The starting design is a nanobody that lies across the strands of a GNAT family N-acetyltransferase from Bacillales, making most of its contacts through CDR3.

Target: MQRAGGNKSGRAVGYVIIAGLTNPHGSIELMRITISAKGKGYGRRVLRQVKRWAFEEQQAHRLWLDVKEENERALNLYLSEGFVIEGKLRECLKTGERYESLLVLSMLSSEYRD

Starting nanobody: QVQLQESGGGLVQAGGSLRLSCAASGNISNINSYGWYRQAPGKERELVASITSDGSKLYADSVKGRFTISRDNAKNTVYLQMNSLKPEDTAVYYCAAIEVIGGSPYPSGREVKDYWGQGTQVTVSS

The predicted pose of the binder on its target:
Amino acid sequence: MQRAGGNKSGRAVGYVIIAGLTNPHGSIELMRITISAKGKGYGRRVLRQVKRWAFEEQQAHRLWLDVKEENERALNLYLSEGFVIEGKLRECLKTGERYESLLVLSMLSSEYRD
Amino acid sequence: QVQLQESGGGLVQAGGSLRLSCAASGNISNINSYGWYRQAPGKERELVASITSDGSKLYADSVKGRFTISRDNAKNTVYLQMNSLKPEDTAVYYCAAIEVIGGSPYPSGREVKDYWGQGTQVTVSS
């Protein structure tokens, strides 16, 4: 399933890819947020819409994602929006000639606030 | 490559109906979802409806109960039936498809490709 927003120039701002809608454990995966017009608060706005949709409309128990350890901008956004770090997947991605680690973050329904 | 061609747009009076079509061609076996998006002048492009390969559907709140997304697998075509149209539905409507490549258990390890049509104008007069 997917969601997207646009911008003032008529181009798409980006999109969101969600997975796990049929997950029997109530765990929704935020697979991707892609924002083309960075630095304008669109990422935070989209993330809040995803949280509201997941916990209010879908009644999920858990919303989770991963993020590259070096992506400080995204990590800070997720932490500031109430996500909690669950762990680190050490050198689990090969990107070109490098290995990168992922941080796993989640929010539980009991932690969600409007 | 995937190509998407929208059709069915036009001018319609408020309260009327239109059906948009999106014909998909090319290497479409790996498309995970199709969606309809719209963009009115001066506004952000927004999701209207989406349908996944497993048949799950999602609608924007503003169109729930009025619009229906569907697909015909034999024709590789996705439809948006728009009923009870309002002037606020006036926009360019775009078809989009999302291809997700790779079975990585890590969301960030999956590759995503998106494809977009050229858009079709829908104008709803009062």

Every structure and outcome here is a computed prediction, with no binding measurements behind it. Numbering runs sequentially along each chain, not by an antibody scheme.

In CDR3, Tyr106, Pro107, Ser108 and Arg110 cover the region around the target's Met31, Asp66 and Leu102, while Ile98 and Val112 rest on target Tyr15 and Ile17. CDR2 and the framework add scattered contacts. Each candidate swaps residues in the parent, the best design so far.

## Candidate 1: D54R and P107I

Asp54 in CDR2 only grazes target Thr22. Pro107 nestles against the target's Glu29, Met31, Trp64 and Asp66, and its backbone hydrogen-bonds to target Arg32.

With arginine and isoleucine in their places, the candidate ranks far worse and has no reliable placement on the target. Losing a closely fitted proline is a plausible cause, but the swaps cannot be separated.

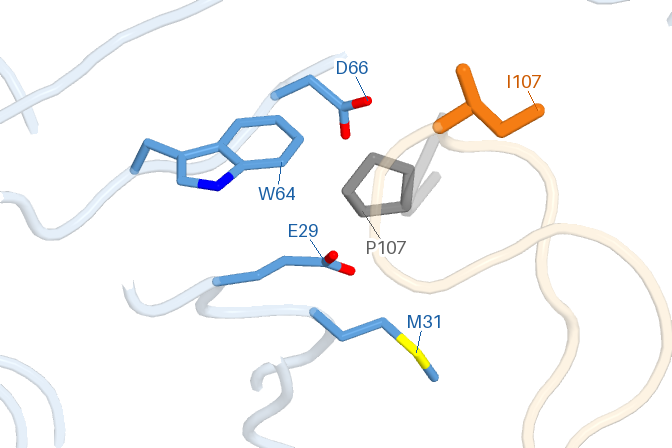
P107I laid onto the parent's pose, with the old side chain gray, the new one orange, and target Glu29, Met31, Trp64 and Asp66 blue. Each close-up shows one of several predicted models, with close polar atoms joined by dashes; the text follows the consensus of the predictions, so the two can differ.

## Candidate 2: P107Y and V112M

The same proline becomes tyrosine, and methionine replaces Val112, which touches target Tyr15 and Ile17. This pair comes out far behind in the prediction, again without a convincing pose. Tyrosine may not fit where the compact proline does, though the methionine could contribute.

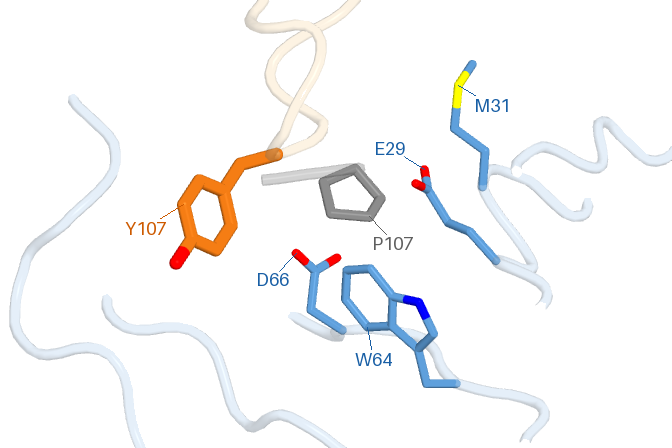
P107Y laid onto the parent's pose, beside target Glu29, Met31, Trp64 and Asp66.

## Candidate 3: N32Y

Asn32 in CDR1 has no consistent contact with the target. With tyrosine there, the candidate ranks better and becomes the parent.

Tyr32 lies against target Ile17 and Met31 and hydrogen-bonds to the backbone of target Met1 and Ile18. The binder's Ser50 also gains a bond to the backbone of target Gln2, while Arg110 loses its packing against target Met31. The larger side chain probably helps by reaching a hydrophobic surface that asparagine leaves untouched.

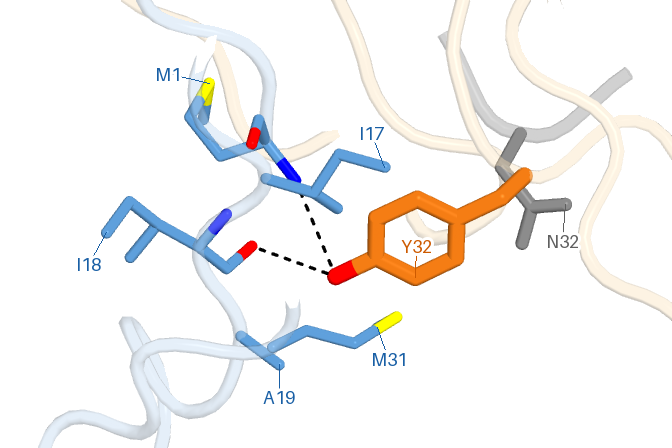
N32Y among target Met1, Ile17, Ile18, Ala19 and Met31.

## Candidate 4: Y106F and S108Y

Tyr106, which covers target Leu89, Cys92 and Leu102, loses its hydroxyl. Tyrosine replaces Ser108, which touches target Leu102 and hydrogen-bonds to target Asp66 through both backbone and side chain.

The result ranks far worse, and its position on the target is unresolved. A bulky ring may disrupt the serine's close fit with Asp66, but this pair alone cannot show that.

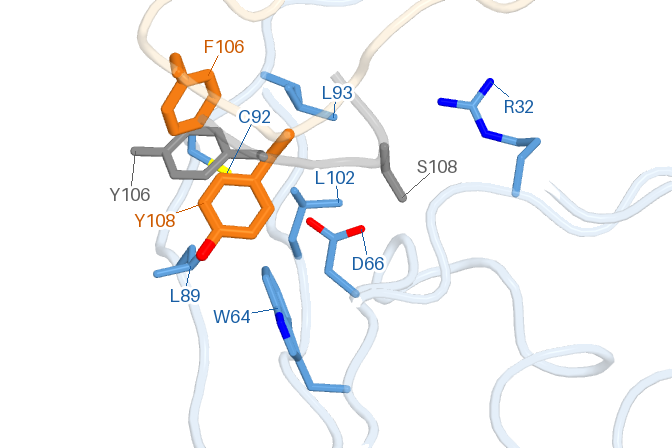
S108Y and Y106F laid onto the parent's pose, near target Asp66, Leu89, Cys92 and Leu102.

## Candidate 5: K57L and S108I

Lys57 in CDR2, just brushing target Met1, becomes leucine, and Ser108, the partner of target Asp66, becomes isoleucine. In the prediction this candidate comes out far behind, with no dependable pose. Isoleucine's branched side chain cannot hydrogen-bond and may sit poorly beside the aspartate, although K57L could share the blame.

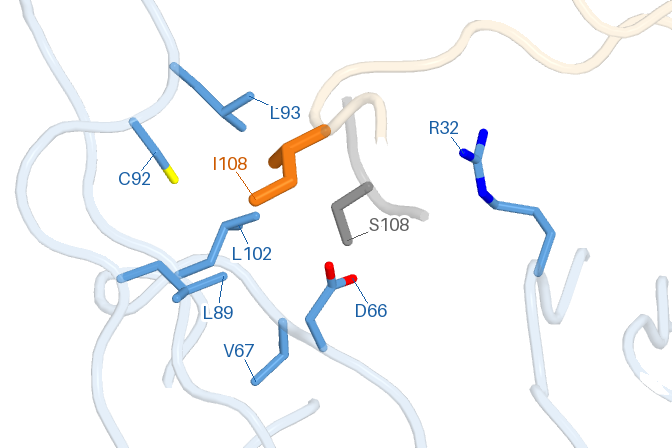
S108I laid onto the parent's pose, near target Arg32, Asp66, Val67 and Leu102.

## Candidate 6: D54G and S56L

Glycine and leucine go into CDR2, where Asp54 skims target Thr22 and Ser56 skims target Met1 and Thr22. The candidate ranks better, and both swaps are carried forward.

Leu56 settles on Val50 and Trp53 of a target helix, and the nanobody shifts. Framework Tyr37 now touches target Ala12 and bonds to the backbone of target Val13, while framework Leu47 meets target Gly14. Tyr32 gives up its hydrogen bonds and its contact with target Met31. Covering the helix's hydrophobic face likely drives the gain, perhaps helped by glycine's flexibility.

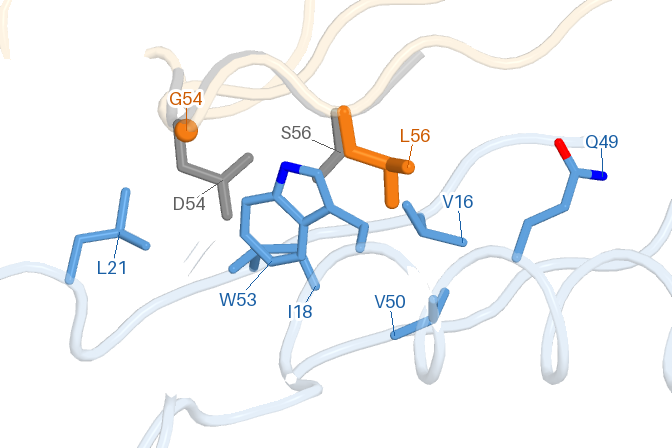
S56L and D54G near target Leu21, Val50 and Trp53, with the old binder laid onto the new pose.

## Candidate 7: S53T and Y106F

Threonine replaces Ser53, a CDR2 residue at the edge of target Ile18 and Leu21. Phenylalanine replaces Tyr106 on target Leu89, Cys92 and Leu102.

The candidate ranks about level with the parent, which stays. Thr53 hardly reaches the target, and Phe106 keeps the tyrosine's contacts. The hydroxyl appears dispensable, which points to S108Y as the likelier problem in candidate 4.

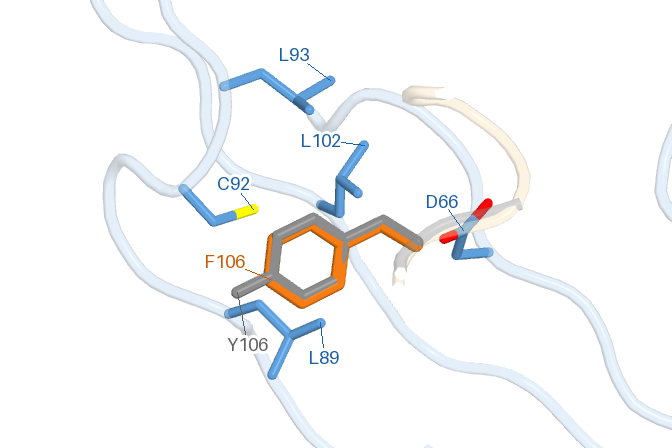
Y106F beside target Leu89, Cys92, Leu93 and Leu102.

## Candidate 8: S33V and S108E

Ser33 in CDR1, lightly touching target Tyr15 and Val16, becomes valine. Ser108, against target Asp66 and Leu102, becomes glutamate. Together they come out ahead in the prediction, giving a new parent.

Val33 fits against target Tyr15 and Ile17. Glu108 keeps the backbone bond to Asp66 and the Leu102 contact, and reaches target Lys68. Elsewhere, Tyr32 regains target Met31 and Leu58 meets target Tyr15. Added hydrophobic packing may explain the gain. The glutamate's share is unclear, since it brings a negative charge near Asp66, which Lys68 might offset.

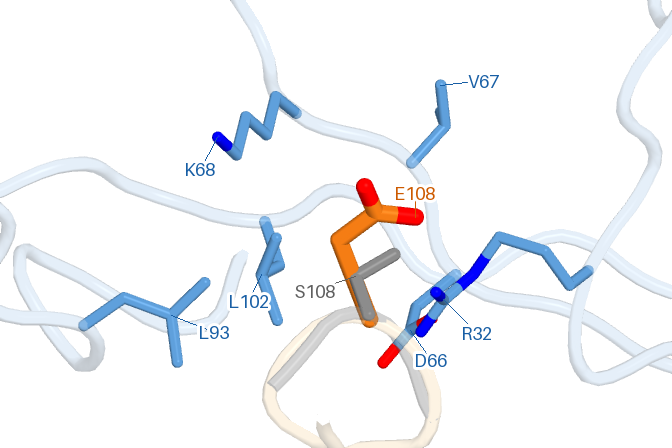
S108E beside target Asp66, Lys68 and Leu102.

## Candidate 9: P107F and E108F

Phenylalanine replaces both Pro107, seated by target Met31 and Trp64, and Glu108, which contacts target Asp66, Lys68 and Leu102. The candidate ranks far worse.

Phe107 finds no stable contact, and Phe108 lies on target Cys92, Leu93 and Leu102 without the bond to Asp66. Arg110 also loses its backbone bond to target Arg32. The rings seem to pull the loop out of its seat.

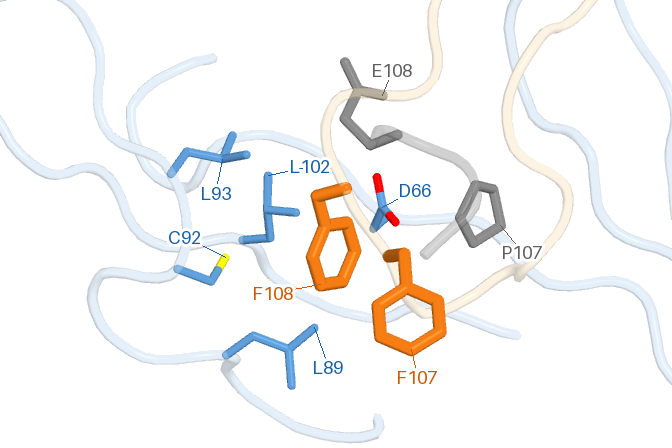
E108F and P107F with target Asp66, Cys92, Leu93 and Leu102, the old binder laid onto the new pose.

## Candidate 10: G54D and P107F

Gly54, marginally in touch with target Leu21, Trp53 and Gln58, returns to aspartate. Pro107, against target Glu29, Met31, Trp64 and Asp66, becomes phenylalanine.

This combination comes out far behind, and the prediction cannot place it with confidence. The proline swap, shared with candidate 9, is the stronger suspect.

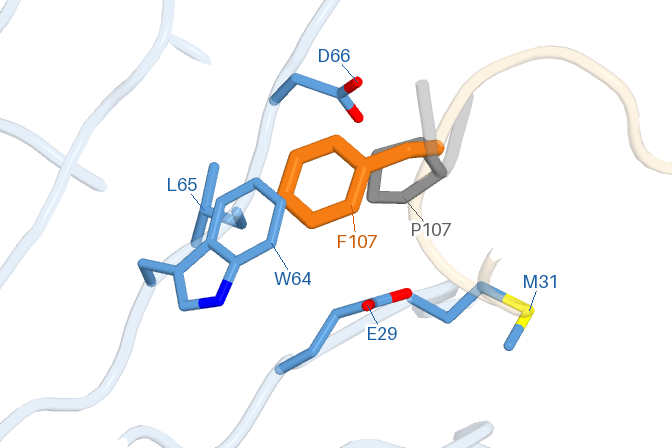
P107F laid onto the parent's pose, beside target Glu29, Met31, Trp64 and Asp66.

## Candidate 11: L56T

Leu56 rests on target Val50 and Trp53. With threonine as the only swap, the candidate ranks far worse.

Thr56 leaves the helix and merely grazes target Leu21 and Thr22. The nanobody moves, taking Val33 off target Tyr15 and Ile17 and Tyr37 off target Ala12, and new hydrogen bonds from Tyr32 and Tyr37 do not compensate. Leucine apparently anchors the whole pose in a way that a shorter, more polar residue cannot.

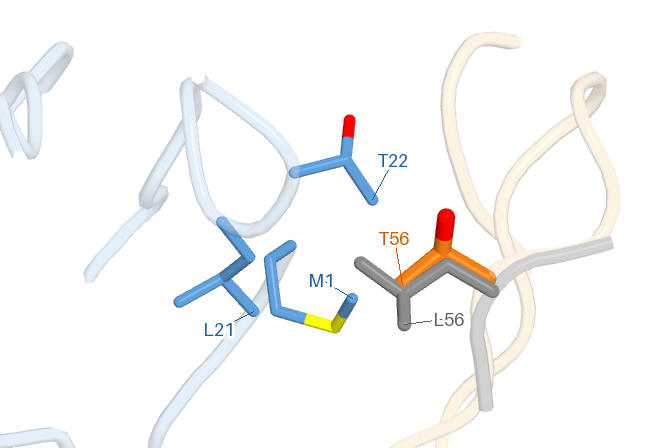
L56T near target Met1, Leu21 and Thr22, with the old binder laid onto the new pose.

## Candidate 12: I98W and E108W

Tryptophan replaces Ile98, which touches target Tyr15, and Glu108, beside target Asp66, Lys68 and Leu102. The prediction puts this pair far behind.

Trp98 keeps Tyr15 and adds target Met1, but Trp108 trades the glutamate's contacts for target Cys92 and Leu93. The pose changes, and Tyr37 lets go of target Ala12 and Val13. Either ring may be too large for the parent's arrangement.

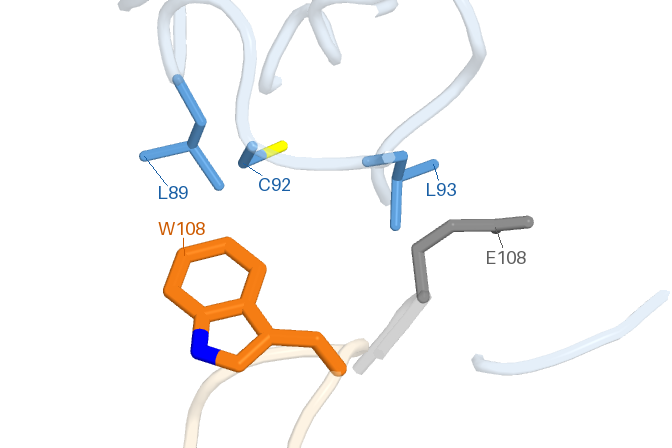
E108W near target Leu89, Cys92 and Leu93, with the old binder laid onto the new pose.

## Candidate 13: E108D and D114Y

Glu108, next to target Asp66 and Lys68, shortens to aspartate. Tyrosine replaces Asp114, which in this parent touches target Ala12 and bonds to its backbone. The candidate ranks far worse.

In a shifted pose, Asp108 has no lasting contact, Tyr114 packs and hydrogen-bonds with target Tyr15, and Tyr37 loses target Ala12 and Val13. A shorter acid might feel Asp66's repulsion without reaching Lys68, but the tyrosine could also cause the move.

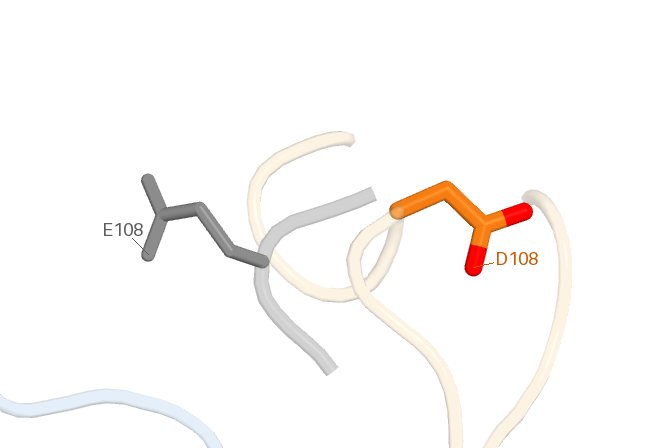
E108D with the old binder laid onto the new pose and no target residue close enough to draw.

## Candidate 14: S53M and Y106P

Ser53, on the fringe of target Ile18 and Leu21, becomes methionine. Tyr106, now spanning target Leu89, Cys92, Leu93 and Leu102, becomes proline. These swaps come out far behind in the prediction.

Met53 stays peripheral, and Pro106 keeps all those partners except Leu93. Next door, however, Pro107 loses target Met31 and its bond to target Arg32. Consecutive prolines may force an unsuitable loop shape.

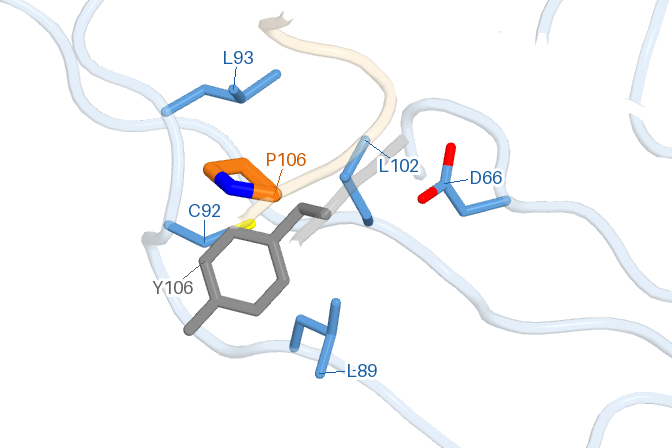
Y106P beside target Leu89, Cys92, Leu93 and Leu102.

## Candidate 15: P107G and D114E

Glycine replaces Pro107 against target Glu29, Met31, Trp64 and Asp66, while Asp114, on target Ala12, lengthens to glutamate. This candidate ranks worse.

Glu114 preserves the aspartate's contacts. Gly107 makes backbone bonds to target Arg32 and Asp66, but the proline's packing is gone, as is Arg110's salt bridge to target Glu29. Glycine probably lets the loop sit down without filling or stiffening the site.

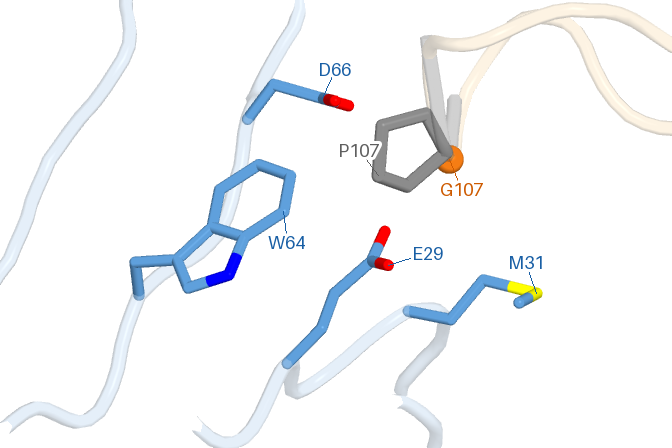
P107G beside target Glu29, Met31, Trp64 and Asp66.

## Candidate 16: I98M and R110Y

Methionine replaces Ile98 on target Tyr15. Tyrosine replaces Arg110, which pairs with target Glu29, touches target Met31 and bonds through its backbone to target Arg32. The candidate comes out behind in the prediction.

Met98 adds target Ala12, and Tyr110 keeps Met31 and Arg32 but cannot form the salt bridge. The missing charge is a likely cost, although Tyr32, Leu58 and Glu108 in the binder also lose some packing.

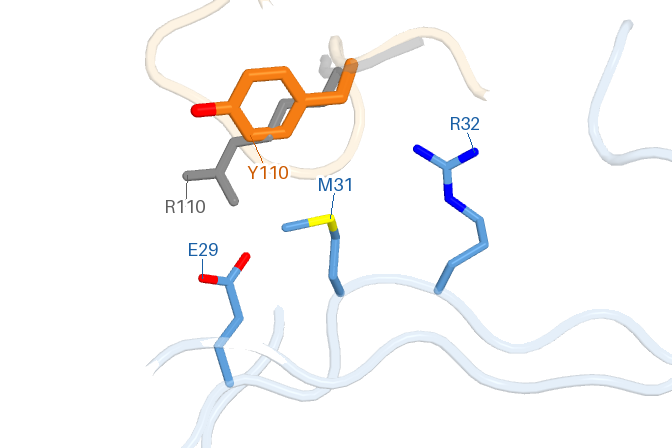
R110Y beside target Glu29, Met31 and Arg32.

## Candidate 17: E108Y

Glu108 bonds through its backbone to target Asp66 and lies along target Lys68 and Leu102. Changing it alone to tyrosine gives a candidate that ranks worse.

Tyr108 touches only target Cys92, and Tyr106 loses target Cys92 and Leu102. Like phenylalanine and tryptophan at 108, the ring ends up on the hydrophobic patch, where it seems to compete with Tyr106.

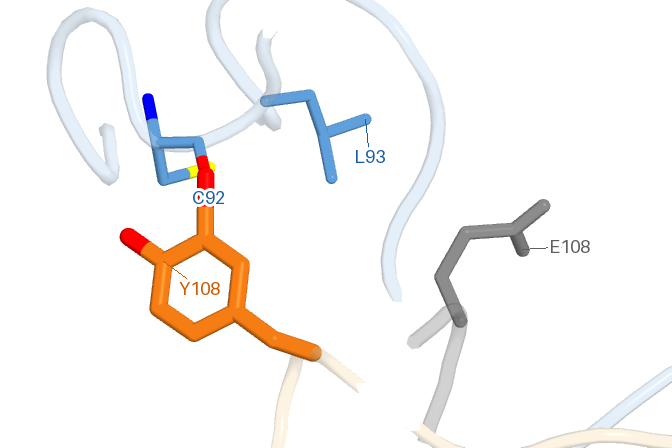
E108Y near target Cys92 and Leu93, with the old binder laid onto the new pose.

## Candidate 18: V33L and T52N

Val33, on target Tyr15 and Ile17, becomes leucine, and Thr52 in CDR2, on target Val16, becomes asparagine. The pair ranks worse.

Leu33 retains only Tyr15, and Asn52 touches target Ile18 instead of Val16. Compact, beta-branched residues may fit this strand better, though neither swap is tested alone.

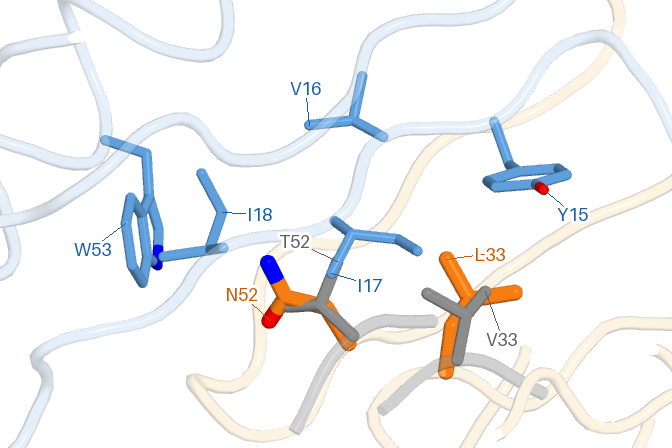
V33L and T52N beside target Tyr15, Val16, Ile17 and Ile18.

## What this target wants

The best design overall is candidate 8, carrying N32Y, S33V, D54G, S56L and S108E. It ranks far better than the start, and its interface is predicted with confidence.

Final nanobody: QVQLQESGGGLVQAGGSLRLSCAASGNISNIYVYGWYRQAPGKERELVASITSGGLKLYADSVKGRFTISRDNAKNTVYLQMNSLKPEDTAVYYCAAIEVIGGSPYPEGREVKDYWGQGTQVTVSS

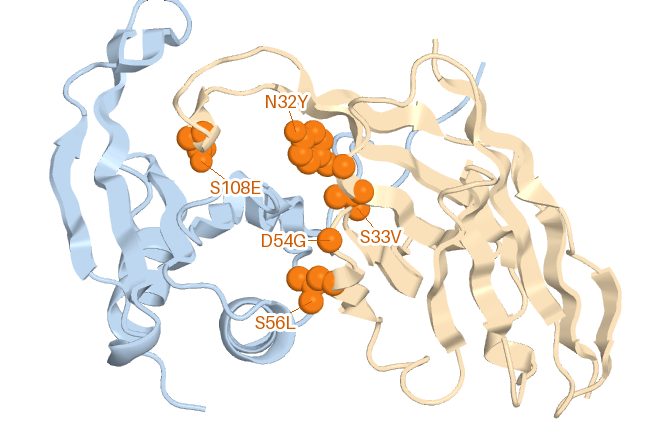
The final complex, with the target pale blue, the binder pale orange and side chains that differ from the start as orange spheres.

The predictions favor hydrophobic packing from CDR1 and CDR2: tyrosine at 32 over target Ile17 and Met31, a compact valine at 33 on target Tyr15 and Ile17, and leucine at 56 on target Val50 and Trp53. Single swaps support the choices at 32 and 56, while the case for 33 rests on paired ones.

In CDR3, they favor preserving the loop's fit. That means an aromatic ring at 106, with or without a hydroxyl, proline at 107, and arginine at 110 opposite target Glu29. Every candidate that replaces the proline falls behind, though each carries a second swap. Position 108 accepts serine or glutamate, both of which keep the backbone bond to target Asp66.

The predictions argue against bulky hydrophobic residues at 107 or 108, proline at 106 and a small polar residue at 56. New contacts appear to count for little when they unseat CDR3 or pull CDR2 off the target's helix.